Editing a small helical binder against ribosomal protein uL11

The target was large ribosomal subunit protein uL11 from an unclassified member of Candidatus Bathyarchaeota.

Target sequence: MVEKKFNFIVPGGGATGGPPIGPALGPMGVNIMQIVAEINKQTGEYKGTPVPVDVFIDTDTRAFSVKVGMLSTFALLTQAVGIQKGSGTPHSAKVGDLAFDQLVSVAKKKKAGLYAASLKAAAREVLGTCHSMGVTVDGKPAKEVQDLIKSGAYDAQLKED

Starting binder sequence: SEEERRELKAMLEHDLKMLKLKKKMAAAADDGDDSEEARARRAEMERLMKAFDDYLMEELRKQ

Structure prediction before any mutation:
Amino acid sequence: MVEKKFNFIVPGGGATGGPPIGPALGPMGVNIMQIVAEINKQTGEYKGTPVPVDVFIDTDTRAFSVKVGMLSTFALLTQAVGIQKGSGTPHSAKVGDLAFDQLVSVAKKKKAGLYAASLKAAAREVLGTCHSMGVTVDGKPAKEVQDLIKSGAYDAQLKED
Amino acid sequence: SEEERRELKAMLEHDLKMLKLKKKMAAAADDGDDSEEARARRAEMERLMKAFDDYLMEELRKQ
């Protein structure tokens, strides 16, 4: 089985058969619109944000598969707190709140994106982003949660599988 | 560690690249929704993108 990998960045739910997808995949002799439909199916929850996608094509059978690549920390956080659903009222200083388990889920997705960093390090980076955006964790300021992680209070929840 | 710092830098650079693309997409977008709620959502998103941009630039400067 010989498999070719193509990388694209598409607007979530808004991929088209035009450039860059059409010109890249056209020479492969594949059904471009079927691939575009699968991309839009897998990226529809990220509408309004660029989404990296990998398209794998078996050069013998012309079968394909689509996998969503590593999303930005911004995209993962805005989706997790539901900002697109109207969580940003002008009279509120807070953007939203995450359960710590949701933060761990985001950190795992970032770690899995080909980085060898520890889960604890990935969680600290995600928390830095939470702080900058005004997202709280378990109802606490992100800075307080960072201090708790440094003290080891969350070590069991940050243990790598 | 040096490896963790290198990987953090790569992650921050990826986040910045995606943020630039999101800003470009937002500037080109016109869904025709001009309601007060839609304007508030767009303004909040712009504020968040600026806060994230400022954070990314500061963290990359440390690397």

All structures and effects on binding described here were computed, and none has been tested in an experiment.

The first design changed lysine 22 to leucine in the binder's first helix. Lys22 had rested against the target's Pro50 and Phe74 and made a hydrogen bond to the backbone of its Gly48. Predicted affinity turned out lower than that of the starting design. The variant could not be placed on the target with confidence. Leucine cannot make that hydrogen bond, which may have mattered in this background, and the edit was dropped.

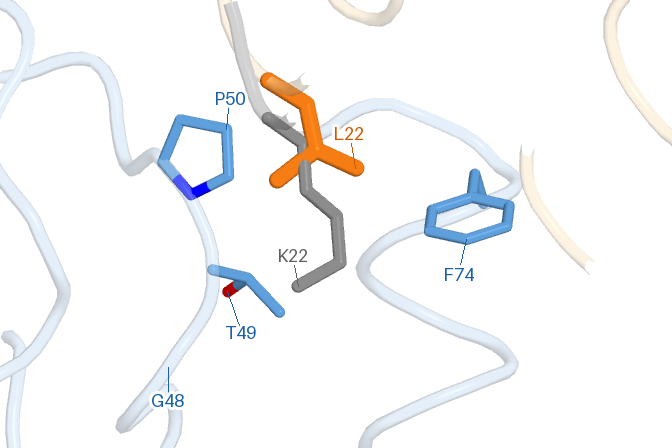
Lysine 22 to leucine near the target's Gly48, Pro50 and Phe74, with the old side chain gray, the new one orange and target residues blue. The close-ups each come from a single predicted structure, whose polar contacts are dashed; the text goes by what most predictions agree on, which may be fewer bonds.

The next design changed aspartate 15 to glutamine, also in the first helix. Asp15 had formed a salt bridge with the target's Lys110, hydrogen bonded to the side chain and backbone of Thr73, and touched Ser72, though it sat near the like-charged Glu125. This binder was predicted to stick far worse than the starting design. No reliable pose emerged. Glutamine is longer and neutral, so it probably lost both the attraction to the lysine and the fit against the threonine. Asp15 stayed.

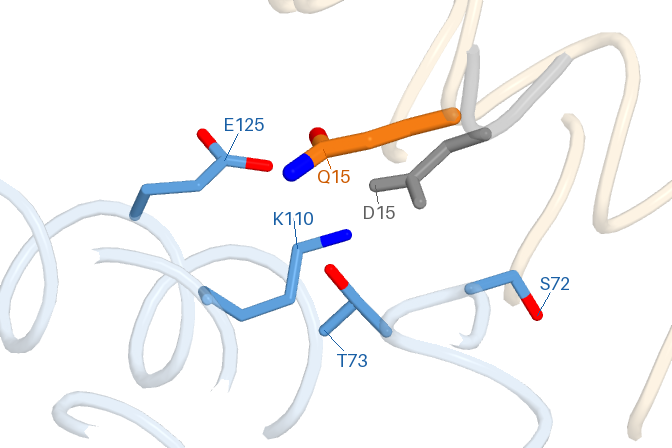
Aspartate 15 to glutamine, laid onto the earlier pose, with the target's Ser72, Thr73, Lys110 and Glu125.

In the binder's second helix, a design changed phenylalanine 52 to asparagine. The ring had lain against the target's Phe74 and Thr129. The modelled complex held together far less tightly than the starting one. Again the binder's placement was uncertain. This version of the binder may have relied on the ring's nonpolar surface, and the starting design remained the best so far.

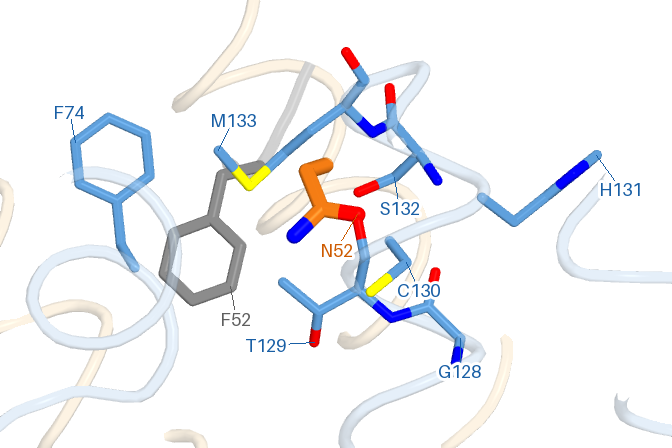
Phenylalanine 52 to asparagine, laid onto the earlier pose, with the target's Phe74, Thr129, Ser132 and Met133.

Another design changed lysine 22 to methionine, replacing the residue that reached the target's Gly48, Pro50 and Phe74. The prediction was that this edit would compromise binding. Met22 still touched Pro50 and Phe74, but the hydrogen bond to Gly48 was gone, and the binder's Met25 lost touch with the target's Thr49. A nonpolar side chain here was apparently not enough by itself to repay those losses, so the edit was discarded.

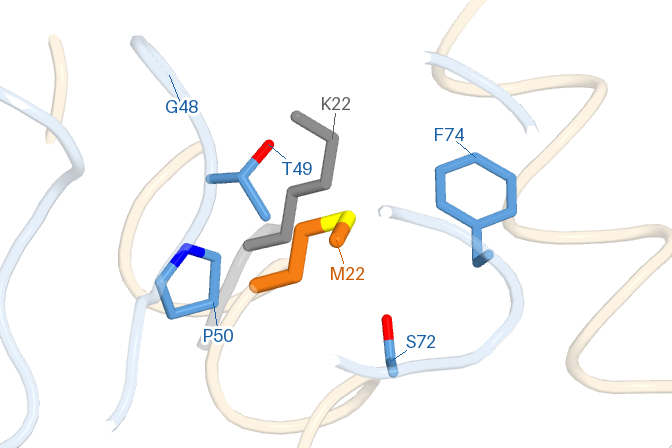
Lysine 22 to methionine, with the target's Gly48, Thr49, Pro50 and Phe74.

The next design paired glutamate 4 to leucine with lysine 22 to leucine. Glu4, near the start of the first helix, had only grazed the target's Ser118, while Lys22 had its contacts with Gly48, Pro50 and Phe74. Predicted binding after the two edits improved. Leu4 settled against the target's Ala117 and Leu22 against Pro50 and Phe74, although the Gly48 hydrogen bond disappeared and the binder's Asp15 lost contact with the target's Ser72. Since Leu22 alone had fared worse, the comparison points to Leu4, perhaps because its nonpolar contact steadied the end of the helix. Leu4 was never tried alone, however. Both edits were carried forward.

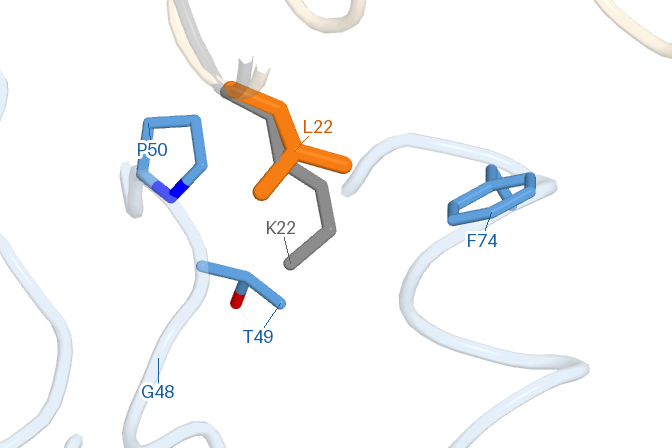
Lysine 22 to leucine in the paired design, with the target's Gly48, Thr49, Pro50 and Phe74.

On this new background, a design again changed phenylalanine 52 to asparagine, removing the ring that lay on the target's Phe74 and Thr129. Introduced into this binder, the edit improved predicted binding. Asn52 kept contact with Phe74 and hydrogen bonded to the target's Ser132. The binder's Leu19 also reached Phe74 and its Asp15 regained Ser72, while its Tyr55 lost Thr129. The same edit had been very damaging before, so its value seems to have depended on the rest of the binder. Perhaps the two leucines held the pose well enough for a small polar residue to be useful. Asn52 was kept.

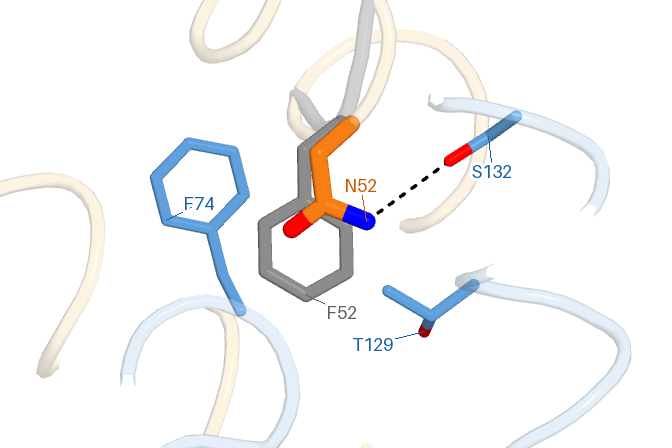
Phenylalanine 52 to asparagine, with the target's Phe74, Thr129 and Ser132.

The following design changed alanine 40 to methionine in the second helix, where the small side chain had touched the target's Pro90. Computed affinity came out far lower than for the best design so far. Met40 found no lasting contact. Far away, the binder's Leu4 left the target's Ala117, and its Glu7 lost both Leu114 and a hydrogen bond to the backbone of Tyr115. The longer side chain may not have fitted beside the proline, nudging the whole binder. Ala40 stayed.

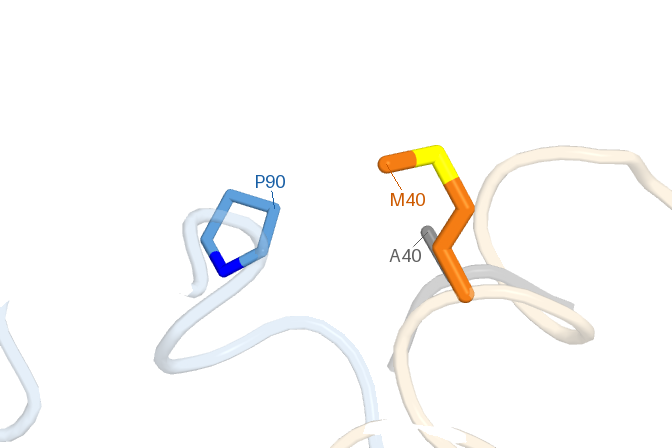
Alanine 40 to methionine, with the target's Pro90.

Back in the first helix, a design changed leucine 8 to proline. Leu8 had leaned on the target's Glu125. The proline variant was predicted to stick far worse than the best design so far. Pro8 made no consistent contact, the pose shifted, and the binder's Glu7 lost the target's Leu114 and its hydrogen bonds to the backbone of Tyr115 and Ala116. Proline lacks the backbone NH that a helix needs, so it likely distorted the stretch that presents Glu7. It was dropped.

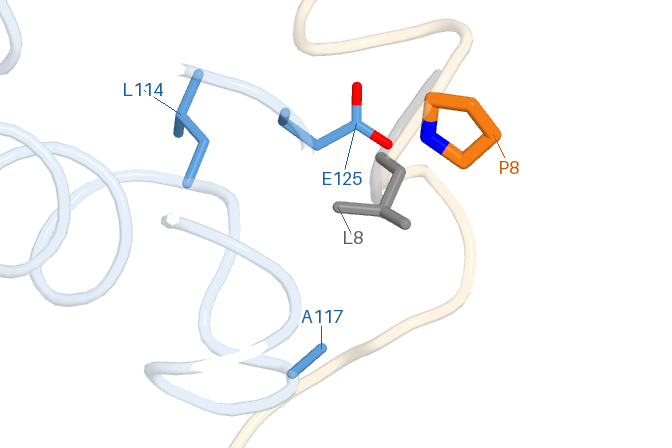
Leucine 8 to proline, with the target's Leu114, Ala117 and Glu125.

Next came methionine 25 to histidine, farther along the same helix. Met25 had covered the target's Pro11, Thr49 and Pro50. The resulting complex was modelled as far less tight than the best design so far. His25 touched Ile9 instead. At the other end of the helix, the binder's Leu4 moved from the target's Ala117 to Ala121 and its Glu7 lost Leu114 and Tyr115, despite new contacts nearby with Ala122 and Arg124. A rigid, polar ring probably suited the proline-rich patch less well than flexible methionine, which was retained.

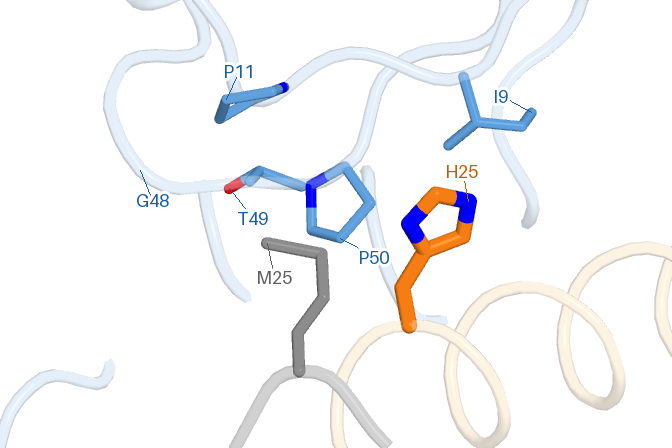
Methionine 25 to histidine, with the target's Ile9, Pro11, Thr49 and Pro50.

A further design combined leucine 8 to serine with methionine 18 to tryptophan. Leu8 had touched the target's Glu125, and Met18 had nestled among its Ile9, Pro50, Pro52 and Ser72. Together, the edits were expected to compromise binding severely. Ser8 hydrogen bonded to Glu125, but Trp18 lost Pro50, and the binder's Leu4 and Glu7 again gave up contacts with the target. Tryptophan may have been too bulky, or serine too weak a helix former, and the design could not separate the two. Neither was kept.

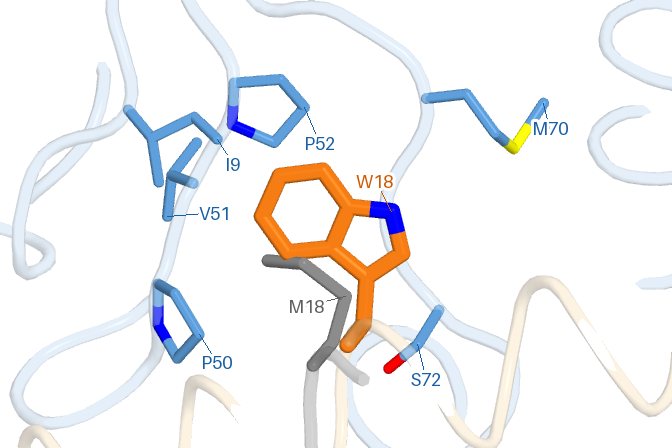
Methionine 18 to tryptophan, with the target's Ile9, Pro50, Pro52 and Ser72.

In the second helix, a design changed methionine 49 to tryptophan. Met49 had been one of several binder residues around the target's Phe74. Binding after this edit was reduced, by the computed estimate. Trp49 still touched Phe74, and the binder's Met11 gained the target's Ala121 and Ala122, but its Leu4 slid from Ala117 to Ala121 and its Glu7 lost Leu114 and Tyr115. The larger ring may have altered how the helices sat without finding a new partner of its own. Met49 stayed.

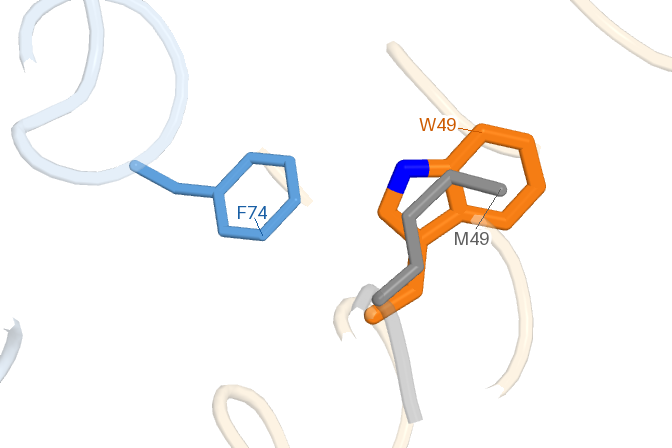
Methionine 49 to tryptophan, with the target's Phe74.

The neighboring position was edited next, leucine 48 to isoleucine. Leu48 had fitted against the target's Phe74, Val95 and Met133. In this binder, the edit greatly impaired predicted binding. Ile48 no longer reached Val95, and the binder's Glu7 lost its hydrogen bond to the backbone of the target's Ala117. Isoleucine is the same size as leucine but branches closer to the backbone, which suggests that shape mattered here as well as greasiness. The edit was dropped.

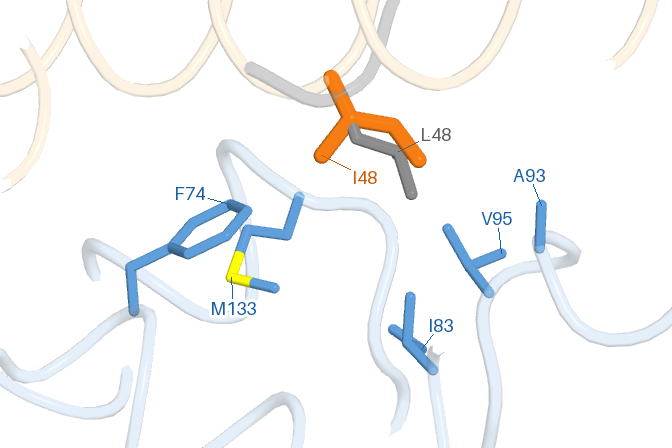
Leucine 48 to isoleucine, with the target's Phe74, Ile83, Val95 and Met133.

One helical turn earlier, a design changed glutamate 44 to threonine. Glu44 had only brushed the target's Ser92 and Val95. Predicted affinity turned out higher than for the best design so far. Thr44 made only a glancing contact of its own, with the target's Ile83, so the contacts do not explain the gain. Removing a charge beside a nonpolar patch is one possibility. The edit was carried forward.

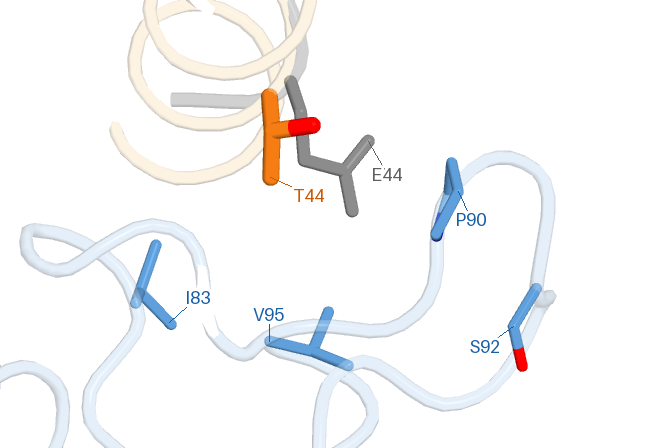
Glutamate 44 to threonine, with the target's Ile83, Ser92 and Val95.

The next design changed leucine 22 to tyrosine, at the position touching the target's Pro50 and Phe74. This binder was predicted to stick far worse than the best design so far. Tyr22 kept both contacts, yet the binder's Leu4 lost the target's Ala117 and its Glu7 lost Leu114 and Tyr115. The bulky ring may have tilted the helix enough to loosen its far end. Leu22 stayed.

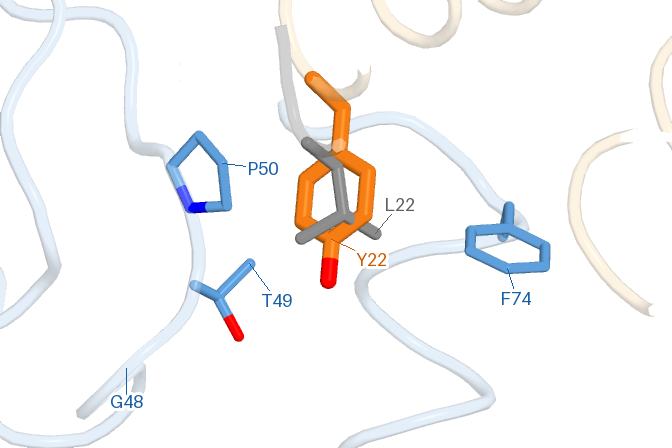
Leucine 22 to tyrosine, with the target's Pro50 and Phe74.

Another design joined glutamate 7 to proline with tyrosine 55 to tryptophan. Glu7 had lain along the target's loop from Leu114 to Ala117, hydrogen bonding to the backbone of Tyr115, Ala116 and Ala117. Tyr55, in the second helix, had rested on the target's Gly128 and Ser132. The modelled complex was far less tight than the best design so far. Pro7 touched Ala116 and Ala117 without any hydrogen bonds, the binder's Leu4 lost Ala117, and Trp55 added contact with the target's Glu125. Losing the hold on the loop is a plausible cause, but neither edit was tried alone, and both were discarded.

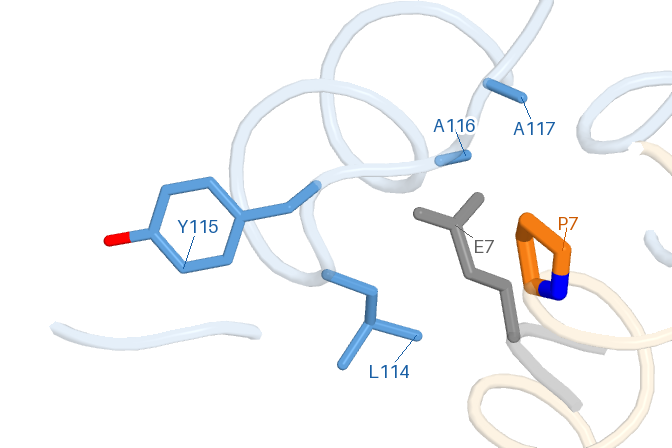
Glutamate 7 to proline, with the target's Leu114, Tyr115, Ala116 and Ala117.

The following design paired aspartate 15 to tryptophan with leucine 21 to isoleucine. Asp15 had engaged the target's Ser72, Thr73 and Lys110, and Leu21 had touched its Ile9 and Pro50. These edits were expected to compromise binding heavily. The variant had no dependable pose. The result fits the earlier loss with glutamine at position 15, since tryptophan also removes the salt bridge, although Ile21 may have contributed. Neither edit was kept.

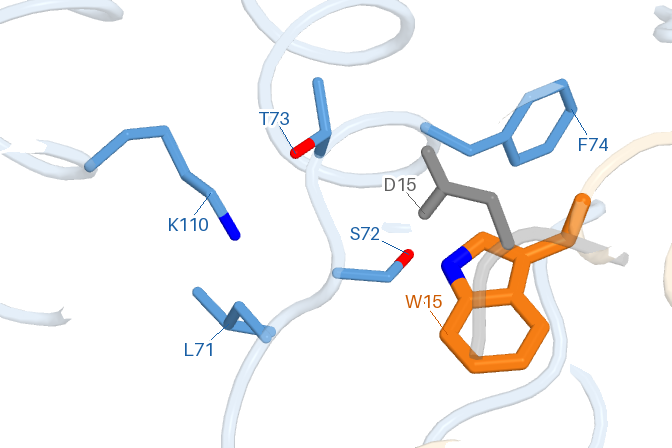
Aspartate 15 to tryptophan, with the target's Ser72, Thr73 and Lys110.

A design then changed tyrosine 55 to histidine, replacing the ring that lay on the target's Gly128 and Ser132. Predicted binding after this edit improved. His55 kept those contacts and also touched the target's Glu125 and Thr129, hydrogen bonding to both. The binder's Leu12 took over from Leu8 against Glu125, while its Asp15 lost some packing against the target's Thr73. Its Asp15 and Glu59 also came near the like-charged Glu125. The smaller ring, with nitrogens that can donate or accept hydrogen bonds, probably suited this polar helix face well enough to outweigh those costs. His55 was kept.

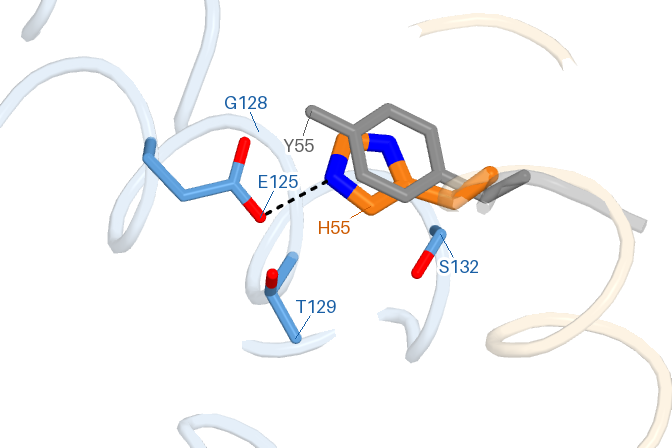
Tyrosine 55 to histidine, with the target's Glu125, Gly128, Thr129 and Ser132.

That design was the best overall, with a confidently modelled interface and predicted binding far better than at the start. It carried Leu4, Leu22, Thr44, Asn52 and His55.

Final binder sequence: SEELRRELKAMLEHDLKMLKLLKKMAAAADDGDDSEEARARRATMERLMKANDDHLMEELRKQ

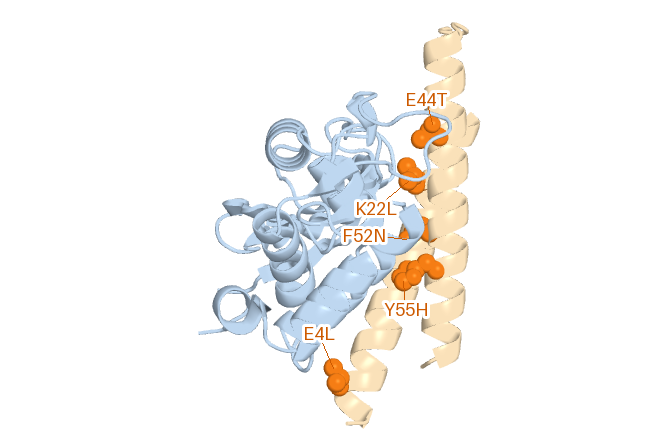
The final complex, with the target pale blue, the binder pale orange and the side chains that differ from the start as orange spheres.

The predictions favor a binder that holds this target with well-placed polar groups and moderately sized nonpolar side chains. On the polar side, they favor aspartate at binder position 15 for the target's Thr73 and Lys110, histidine at 55 for its Glu125 and Thr129, and glutamate at 7 for the backbone from Tyr115 to Ala117. Leucine at binder position 4 lay against that same loop, and many weaker designs lost contacts there even when the edit was distant.

On the nonpolar side, the binder's Met18, Leu21 and Met25 covered the target's surface around Ile9, Pro11 and Pro50. Its Leu22, Met45, Leu48 and Met49 surrounded the target's Phe74, with Leu48 also reaching Ile83, Val95 and Met133. The predictions favor alanine at binder position 40 and threonine over glutamate at 44. They favor Leu22 and Asn52 only in context, since each fared worse alone in the starting design, and Asn52's hydrogen bond to the target's Ser132 did not persist in the final model.

The predictions argue against proline early in the first helix, larger side chains at binder positions 22, 40 and 49, histidine at 25, isoleucine at 48, and giving up the aspartate at 15.